# A minibinder for a Campylobacter OmpR/PhoB-type domain-containing protein

Target sequence: MRFKDLNILFVNDDDNINILLKSQKHRFKNLYISCSENFLNFYINCNTSLDMVVLDLDPFYNKNKDIDFKQILSICSHQQFIFLAKNMKTYKRILRDFAGNRSVVFFKPIKLTAIFDNILFLNKKDLKQIINLNHNVSFDVVEERLYKNDSQIFLTNLEHKLILLLIQNINKLTTFEIIDNIVYDGECPSKIAMQNLVGQLRRKLGLKIKSIRSSGYILHSFN

Starting minibinder sequence: MKNFKIEEKVSKTEDGYVLLEITVYENEDALIPIAEVAFFFPEDVTEEEIEEHRKEYLEAVDQ

The predicted pose of the binder on its target:
């Protein structure tokens, strides 16, 4: 949802991290994964404007021991970076070249969730956005999870799609046509099926989802 | 040597990092920073290590 407009390149040689990254690709417009050796070739040939490059400096320097980072900067001078480094010694290798840029450095061990949160922050997206739906129900926009009294609420696939769509259009009408297209993939649900789905959300979450006759539904913000 | 305006903050994140943020402005009247960094350290970082990174960053910006 919140990463859907972002094109990210993640450069690292860790197979375990790459498995986790592949499971997260659906959250982004494009999440590209490259090894350290192929970074520059991928970058030069990338037809997509990248919002962020996450670069693990440790394997990068191991495989490019003689590379002058100034040459890399001439190619990517306006590119926003998040750097991963074992320690300050590794980061110092680029420090002088990048000191005049906005940068973020994570010293290992890293937590992938924290990196993703900083991607949002650096692109002026909200960090850990919580939407209160009523006095005891909240929605974590980043993780797309619902909580009631600090306990996670589990939803069916259709319930989850519907609440996400209503939250995306909070305080605005979500038409029957839009619900059909997004929640039901354009298949024609019965009127009763949609009414039952909304009823299930009302009961599970205690939400005031307003029905607009002949038009659709509105979820109103709590504050 | 230039008379930079430097803004610094050390905090702890909910994810267990110690965060050092440094923002450098060319002078007291500048509205746009000339350099910005966020260092995310593991939770066991020492104050001495944080200060070392701070000094090295500011020295690099000053060059």
């Amino acid at each position: 949802m919140r990463f859907k407009d972002l094109n990210i390149l993640f450069v690292n040689d860790d197979d375990n991290i790459n498995i986790l990254l592949k499971s997260q690709k659906h959250r982004f417009k494009n999440l590209y994964i490259s090894c350290s050796e192929n970074f520059l070739n991928f970058y030069i040939n990338c037809n997509t404007s990248l919002d962020m490059v996450v670069l693990d400096l440790d394997p990068f320097y191991n495989k490019n021991k003689d590379i002058d980072f100034k040459q890399i900067l001439s190619i990517c001078s306006h590119q926003q970076f998040i750097f991963l480094a074992k320690n300050m010694k590794t980061y110092k290798r680029i420090l002088r070249d990048f000191a005049g840029n906005r940068s973020v450095v994570f010293f290992k061990p890293i937590k992938l969730t924290a990196i993703f949160d900083n991607i949002l922050f650096l692109n002026k997206k909200d960090l850990k956005q919580i939407i209160n739906l009523n006095h005891n129900v909240s929605f974590d926009v980043v993780e797309e999870r619902l909580y009631k009294n600090d306990s996670q609420i589990f939803l069916t696939n259709l319930e989850h799609k519907l609440i996400l769509l209503l939250i995306q259009n909070i305080n605005k009408l979500t038409t029957f046509e839009i619900i059909d297209n997004i929640v039901y993939d354009g298949e024609c649900p019965s009127k009763i099926a949609m009414q039952n789905l909304v009823g299930q959300l009302r009961r599970k979450l205690g939400l005031k989802i307003k029905s607009i006759r002949s038009s659709g539904y509105i979820l109103h913000s709590f504050n | 040597m230039k008379n930079f305006k430097i803004e610094e903050k050390v905090s702890k994140t909910e994810d267990g990092y110690v965060l050092l943020e440094i923002t450098v402005y060319e002078n007291e009247d500048a509205l746009i920073p000339i350099a910005e960094v966020a260092f995310f350290f593991p939770e066991d970082v020492t104050e001495e290590e944080i200060e070392e990174h701070r000094k090295e960053y500011l020295e690099a910006v000053d060059q």

The site on the target, an OmpR/PhoB-type domain-containing protein from Campylobacter, centred on a strand running from Arg102 to Phe107. The binder's third strand paired with it through backbone hydrogen bonds. On one side, the binder's helix lay against target Met88, Lys92 and Leu95. On the other, binder Asp15 and Tyr17 reached target Lys111 and Ala114. Below, residues numbered up to 63 are the binder's, and all higher numbers are the target's.

Nothing was tested at the bench: all structures and effects on binding were computed. Each round mutated the working design, the best one up to that point, and was compared with it.

## The strand edge and the loop at position 15

Round 1 combined Asp15Glu, Ala38Pro and Phe39Tyr, and the variant was predicted to bind far worse. It could not be placed reliably on the target. Ala38 had made backbone hydrogen bonds with target Ser103 and Val105, and proline, which lacks an amide hydrogen, probably disrupted that pairing. Tyr39 also brought a hydroxyl to a largely nonpolar patch, while Glu15 kept a negative charge near target Asp117.

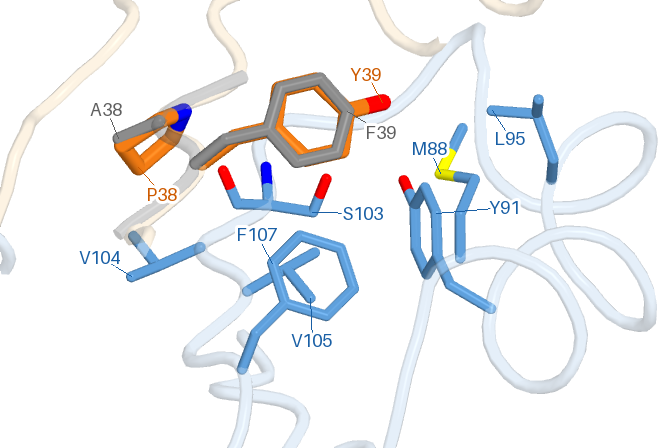
Ala38Pro and Phe39Tyr overlaid on the earlier pose near target Tyr91 and Ser103 to Val105, with old side chains gray, new ones orange and target residues blue. Each close-up shows one of several predicted models, with close polar atoms joined by dashes; the description keeps to bonds found in a majority of the models.

In round 2, Asp15His, Phe39Met and Ala60Val had a positive predicted effect. Where Asp15 had placed like charges together, His15 hydrogen-bonded to target Asp117, added contact with Thr113 and kept the backbone bond to Lys111. Replacing repulsion with a hydrogen bond plausibly helped, although no mutation was tested alone. Met39 retained target Val105 and Phe107 but lost Tyr91, Val60 stayed against Leu95, and Tyr57 lost its bond to the Ala99 backbone. This variant became the working design.

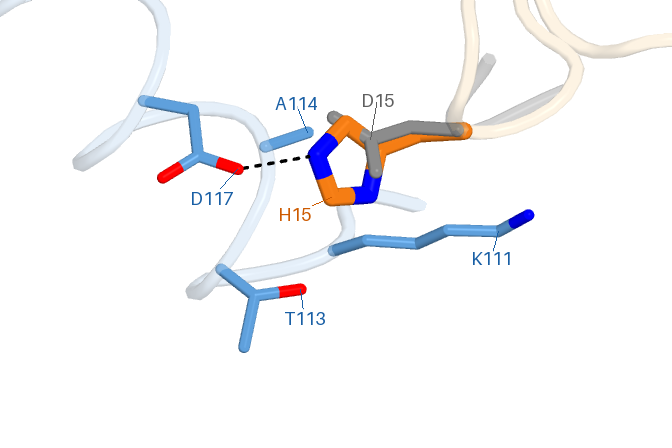
Asp15His beside target Lys111, Thr113, Ala114 and Asp117, with the old binder overlaid on the new pose.

## The middle of the paired strand

Phe40Leu, Phe41Val and Glu56Arg, in round 3, were predicted to be strongly deleterious. No dependable complex emerged. Phe40 had rested against target Val104, Phe106 and Asn118, and Phe41 against Phe107, so smaller aliphatic side chains may have left these surfaces poorly covered. Arg56 also put a positive charge in the neighbourhood of target Lys92.

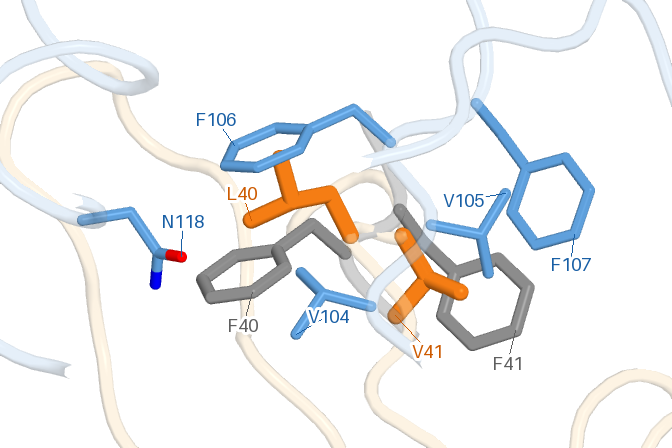
Phe40Leu and Phe41Val overlaid on the earlier pose, by target Val104 to Phe107 and Asn118.

With Ala38Val, Phe40Ala and Tyr57His in round 4, predicted affinity was much lower. The binder's position was again uncertain. Alanine removed the ring at position 40 entirely, a likely cost, though valine also added bulk at the strand pairing and histidine offered target Leu95 a more polar partner.

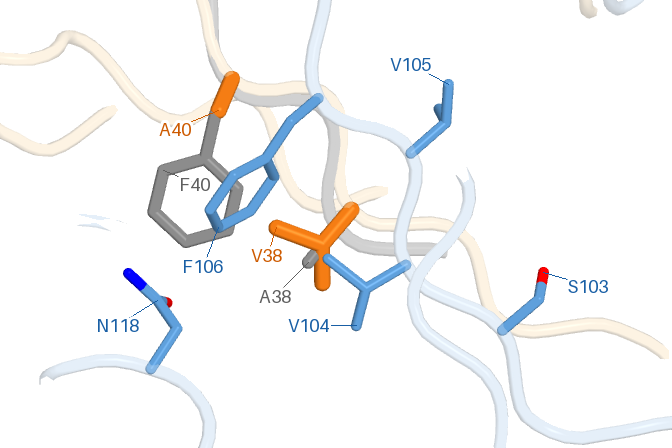
Phe40Ala and Ala38Val near target Ser103 to Phe106 and Asn118.

Round 5 introduced Glu21Thr, Phe40Tyr and His53Asn, which together were predicted to be neutral. Tyr40 preserved the backbone bonds and the contacts with target Val104 and Phe106, and it hydrogen-bonded to Asn118. This suggested that the site accepted either aromatic ring. Thr21 gave up a salt bridge to target Lys125, and Asn53 kept Met88 but lost Phe107. Gains and losses may have cancelled, and the mutations were not kept.

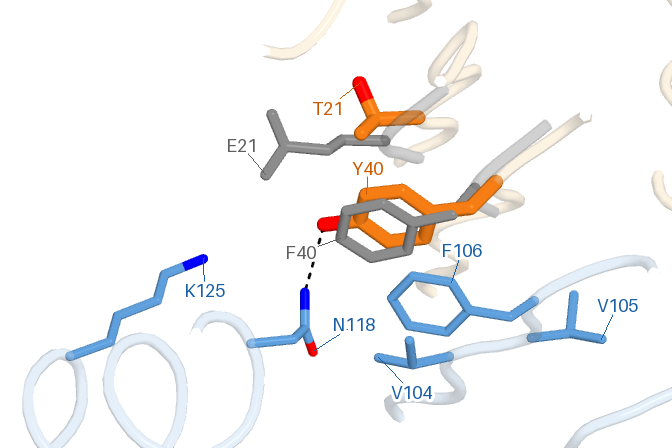
Phe40Tyr and Glu21Thr with target Val104, Phe106, Asn118 and Lys125.

The round 6 variant, carrying Glu26Val, Val37Lys and Glu56Ser, was predicted to bind much worse. It had no trustworthy docked arrangement. Val37 had leaned against target Tyr91, and lysine may have forced a charge into that hydrophobic contact. Ser56 shortened a side chain that had reached target Met88, whereas Glu26 had made no consistent contact.

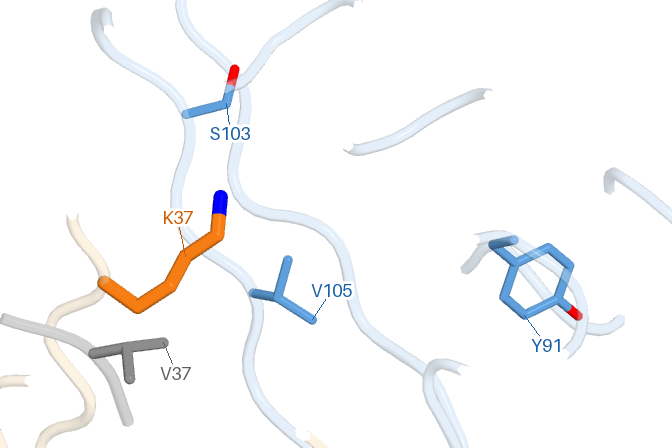
Val37Lys beside target Tyr91, Ser103 and Val105.

## The strand and its flanking contacts

For Tyr17Lys, Glu36Met and Pro42Arg in round 7, the predicted effect was strongly negative. The binding geometry was unresolved. Tyr17 had contacted target Phe106, Lys111 and Ala114, Glu36 had formed a salt bridge with Arg102, and Pro42 had fitted against Phe107 and Pro109. The added positive charges may have been poorly suited to the region around target Lys108 and Lys111.

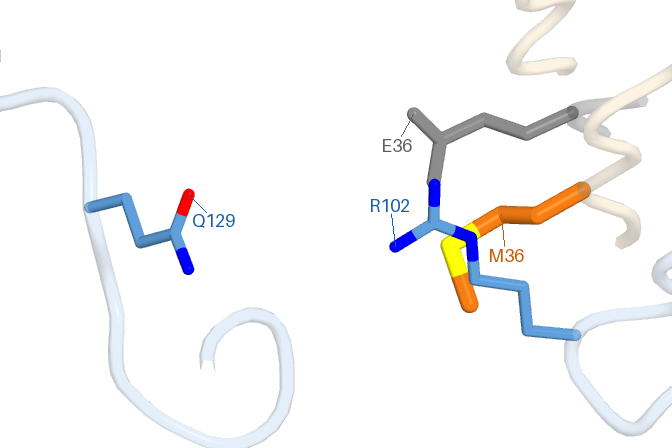
Glu36Met near target Arg102 and Gln129.

Round 8 paired His15Trp with Tyr17Met and Phe41Ile, and predicted affinity was far lower. No credible pose was available to explain why. Tryptophan may have been too bulky for the place His15 held beside target Asp117. Methionine could not reproduce the hydrogen bond from Tyr17 to the Lys111 backbone, and isoleucine removed the ring facing Phe107.

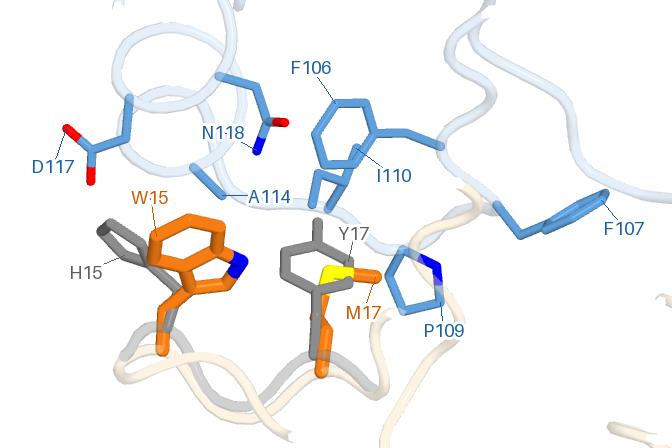
Tyr17Met and His15Trp among target Phe106, Pro109, Ala114 and Asp117.

Glu26Gln, Phe40Ile and Tyr57Phe were predicted to be highly deleterious in round 9. Ile40 maintained the strand pairing and touched target Phe106, but no longer reached Val104 or Asn118. Nearby, His15 lost its backbone bond to Lys111 and Tyr17 lost Phe106. Phe57 remained against Leu95, and new peripheral contacts, including Gln26 with target Gln168 and Asn169, did not make up the difference. Hydrophobicity alone appeared insufficient at position 40.

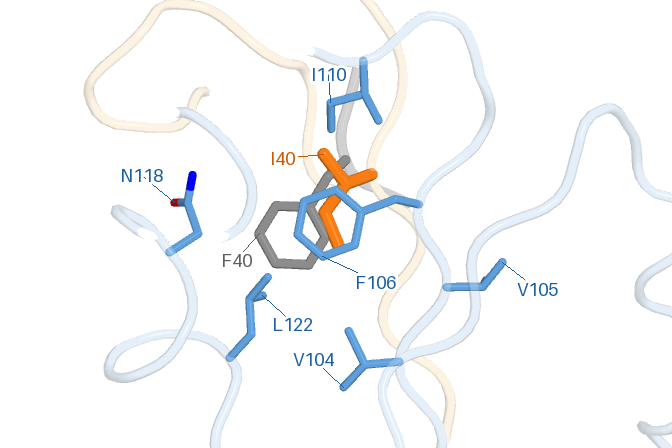
Phe40Ile surrounded by target Val104, Phe106, Ile110, Asn118 and Leu122.

In round 10, His15Asn, Met39Phe and Glu56Ala gave a design predicted to bind worse. Asn15 still hydrogen-bonded to target Asp117 but lost Thr113, perhaps because it offered less surface than histidine. Phe39 added contacts with target Met88 and Tyr91, and Ala56 still touched Met88, so the contacts did not clearly explain the decline.

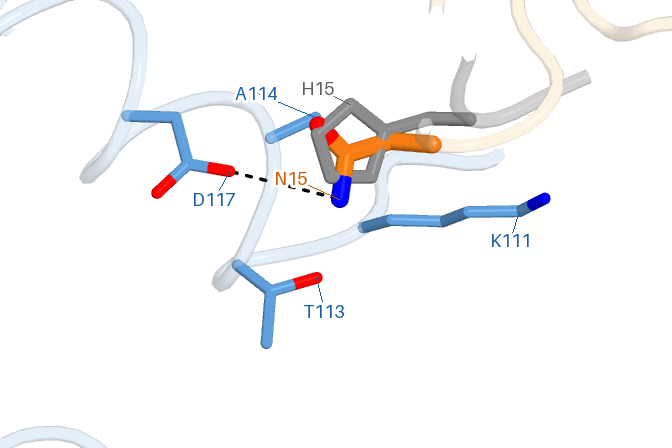
His15Asn beside target Lys111, Thr113, Ala114 and Asp117.

Predicted affinity was essentially unchanged by Tyr17Asn, Ile34Tyr and Ala38Met in round 11. Asn17 only grazed target Ala114, giving up the tyrosine's other contacts, and His15 lost its backbone bond to Lys111. Met38, however, kept the strand pairing and extended to target Val104, Phe121 and Leu122, which may have compensated. Tyr34, like the isoleucine, merely brushed Gly100. The round 2 variant remained the working design.

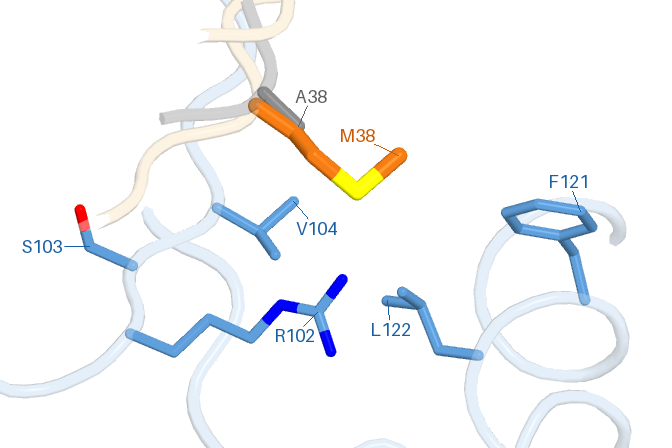
Ala38Met with target Arg102 to Val104, Phe121 and Leu122.

## The helix face and the adjoining strand and loops

Round 12 brought Lys5Arg, Glu36Gln and His53Met, and the variant was predicted to bind better. Gln36 gave up the salt bridge with target Arg102 but stayed against that side chain and kept its backbone pairing with Ser103. Met53 retained Met88 and exchanged Phe107 for Tyr91, a patch that plausibly suited a flexible nonpolar residue. Elsewhere, Glu52 gained a salt bridge with target Lys92 and Tyr17 a hydrogen bond to the Pro109 backbone, while Met39 lost Phe107. Arg5 had no lasting target contact. All three mutations were carried forward.

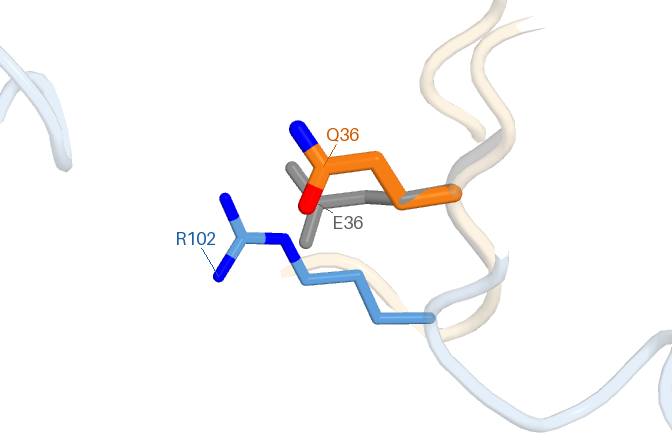
Glu36Gln beside target Arg102, with the old binder overlaid on the new pose.

The predicted effect of Glu28Tyr, Gln36Asn and Ala38Val in round 13 was negative. The contacts gave no explanation: Asn36 and Val38 kept the same partners on the target strand, and position 28 made no regular contact before or after. Because Val38 allowed pairing here, it was unlikely to have been the sole reason for the uncertain pose in round 4.

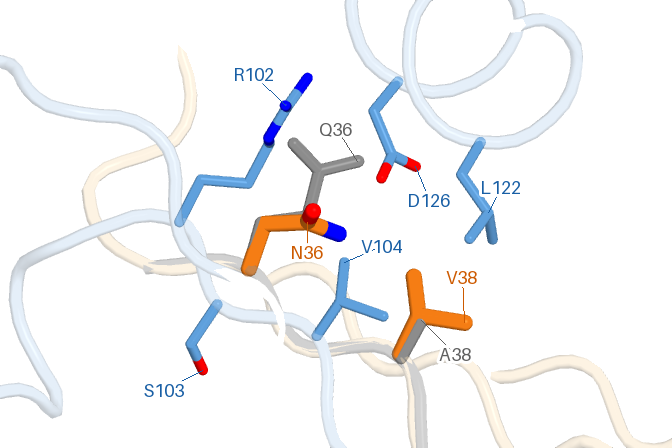
Gln36Asn and Ala38Val near target Arg102 to Val104 and Leu122, with the old binder overlaid on the new pose.

His15Phe, Glu28Ile and Val61Ile, tested in round 14, were predicted to be deleterious. Phe15 lay against target Thr113, Ala114 and Asp117 but could not hydrogen-bond to the carboxylate, which probably left that charge less well satisfied. Ile61 made fuller contact with target Ala99, and Ile28 did not engage the target.

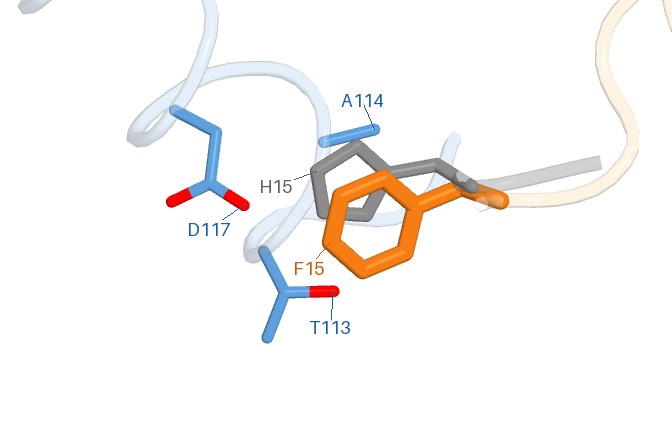
His15Phe by target Thr113, Ala114 and Asp117, with the old binder overlaid on the new pose.

In round 15, Ala38Ser, Glu49Asp and Glu56Phe gave higher predicted affinity. Ser38 preserved the backbone bonds and added contact with target Val104, while Asp49 stayed against Met88. Phe56 reached both Lys92 and Leu95, where glutamate had touched only Lys92. A ring covering the leucine and the aliphatic part of the lysine was a plausible source of the gain, though it was not isolated. The variant became the working design.

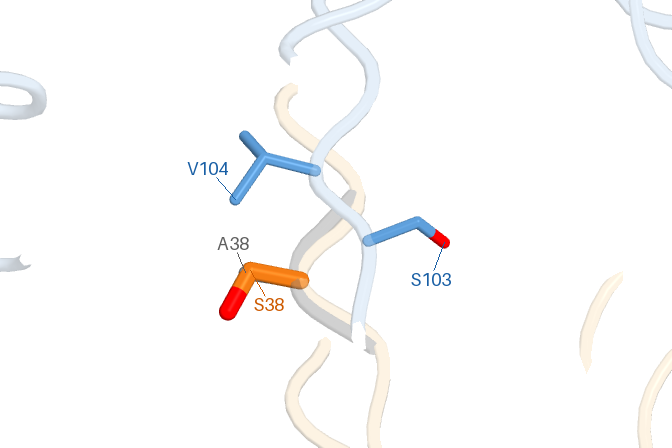
Ala38Ser beside target Ser103 and Val104, with the old binder overlaid on the new pose.

Round 16 combined His15Gly, Pro42Tyr and Asp49Leu, with a large negative predicted effect. The complex could not be modelled with any certainty. Glycine removed the side chain that had bonded to target Asp117, and tyrosine may have crowded the place Pro42 occupied against Phe107 and Pro109. Leu49 also replaced an acidic residue beside target Met88.

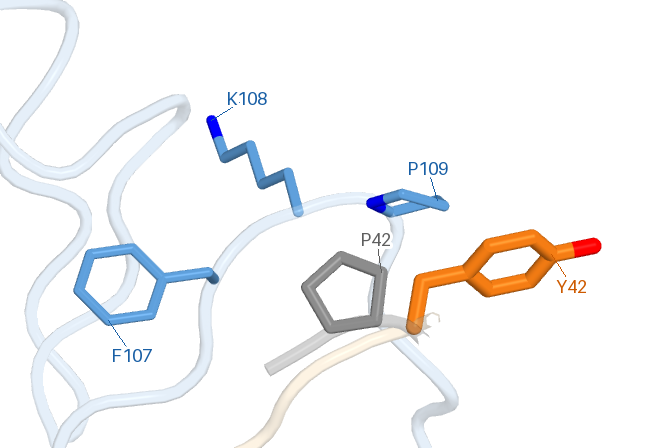
Pro42Tyr overlaid on the earlier pose, next to target Phe107, Lys108 and Pro109.

After Asp29Val, Asp49Ser and Met53Leu in round 17, the design was predicted to bind far worse. Its placement was unreliable, and the earlier contacts offered only a partial explanation. Branched leucine may have fitted less well than methionine among target Met88, Tyr91 and Lys92. Asp49 had touched Met88, and Asp29 had only skimmed Lys172.

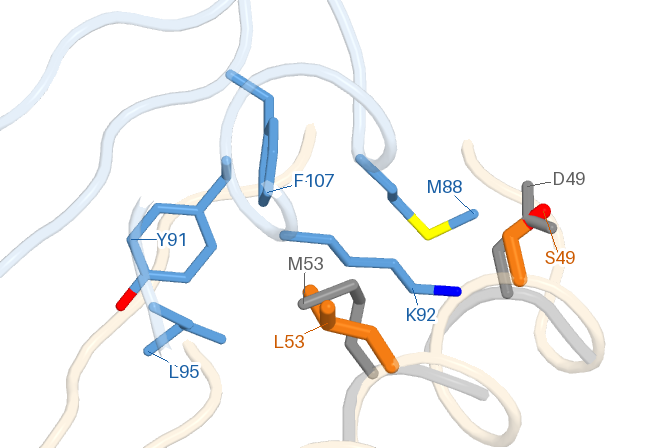
Met53Leu and Asp49Ser overlaid on the earlier pose, near target Met88, Tyr91 and Lys92.

## The interface as a whole

The round 15 variant, which accumulated the mutations of rounds 2, 12 and 15, was the best overall. It was predicted to bind far better than the starting design, with a confidently modelled interface.

Final minibinder sequence: MKNFRIEEKVSKTEHGYVLLEITVYENEDALIPIAQVSMFFPEDVTEEDIEEMRKFYLEVVDQ

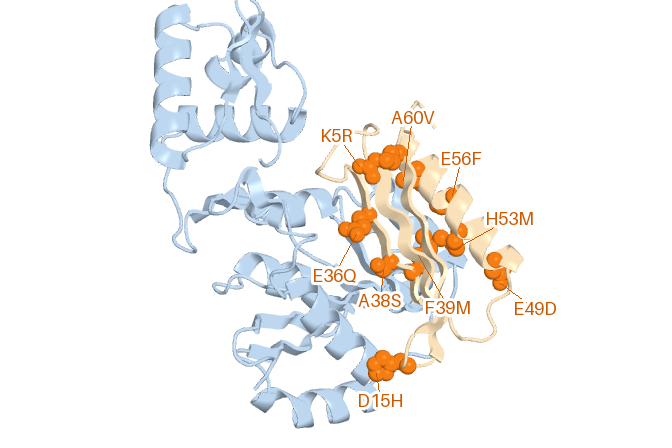
The final complex, with the target pale blue, the binder pale orange and side chains that differ from the start as orange spheres.

Because mutations came in groups, each positional preference was an inference. The predictions favored a binder strand paired with the target through the backbone at positions 36, 38 and 40. Position 40 called for phenylalanine or tyrosine against target Val104, Phe106 and Asn118. Position 38 accommodated alanine, serine or methionine, and glutamine served at position 36 without a salt bridge.

Beside the strand, the predictions favored histidine at 15, offering both a hydrogen bond to target Asp117 and contact with Thr113. Tyr17 was retained, although its replacement was tolerated alongside Met38. Nonpolar Val37, Met39, Phe41 and Pro42 suited the surface around target Tyr91, Val105, Phe107 and Pro109. On the helix, the preferred arrangement set Met53, Phe56, Tyr57 and Val60 over the target face from Met88 to Leu95, edged by acidic residues at 49 and 52.

The predictions argued against proline at 38, aliphatic side chains at 40 or 41, large replacements for Pro42, an acid facing target Asp117, and positive charges at 17, 37 or 56.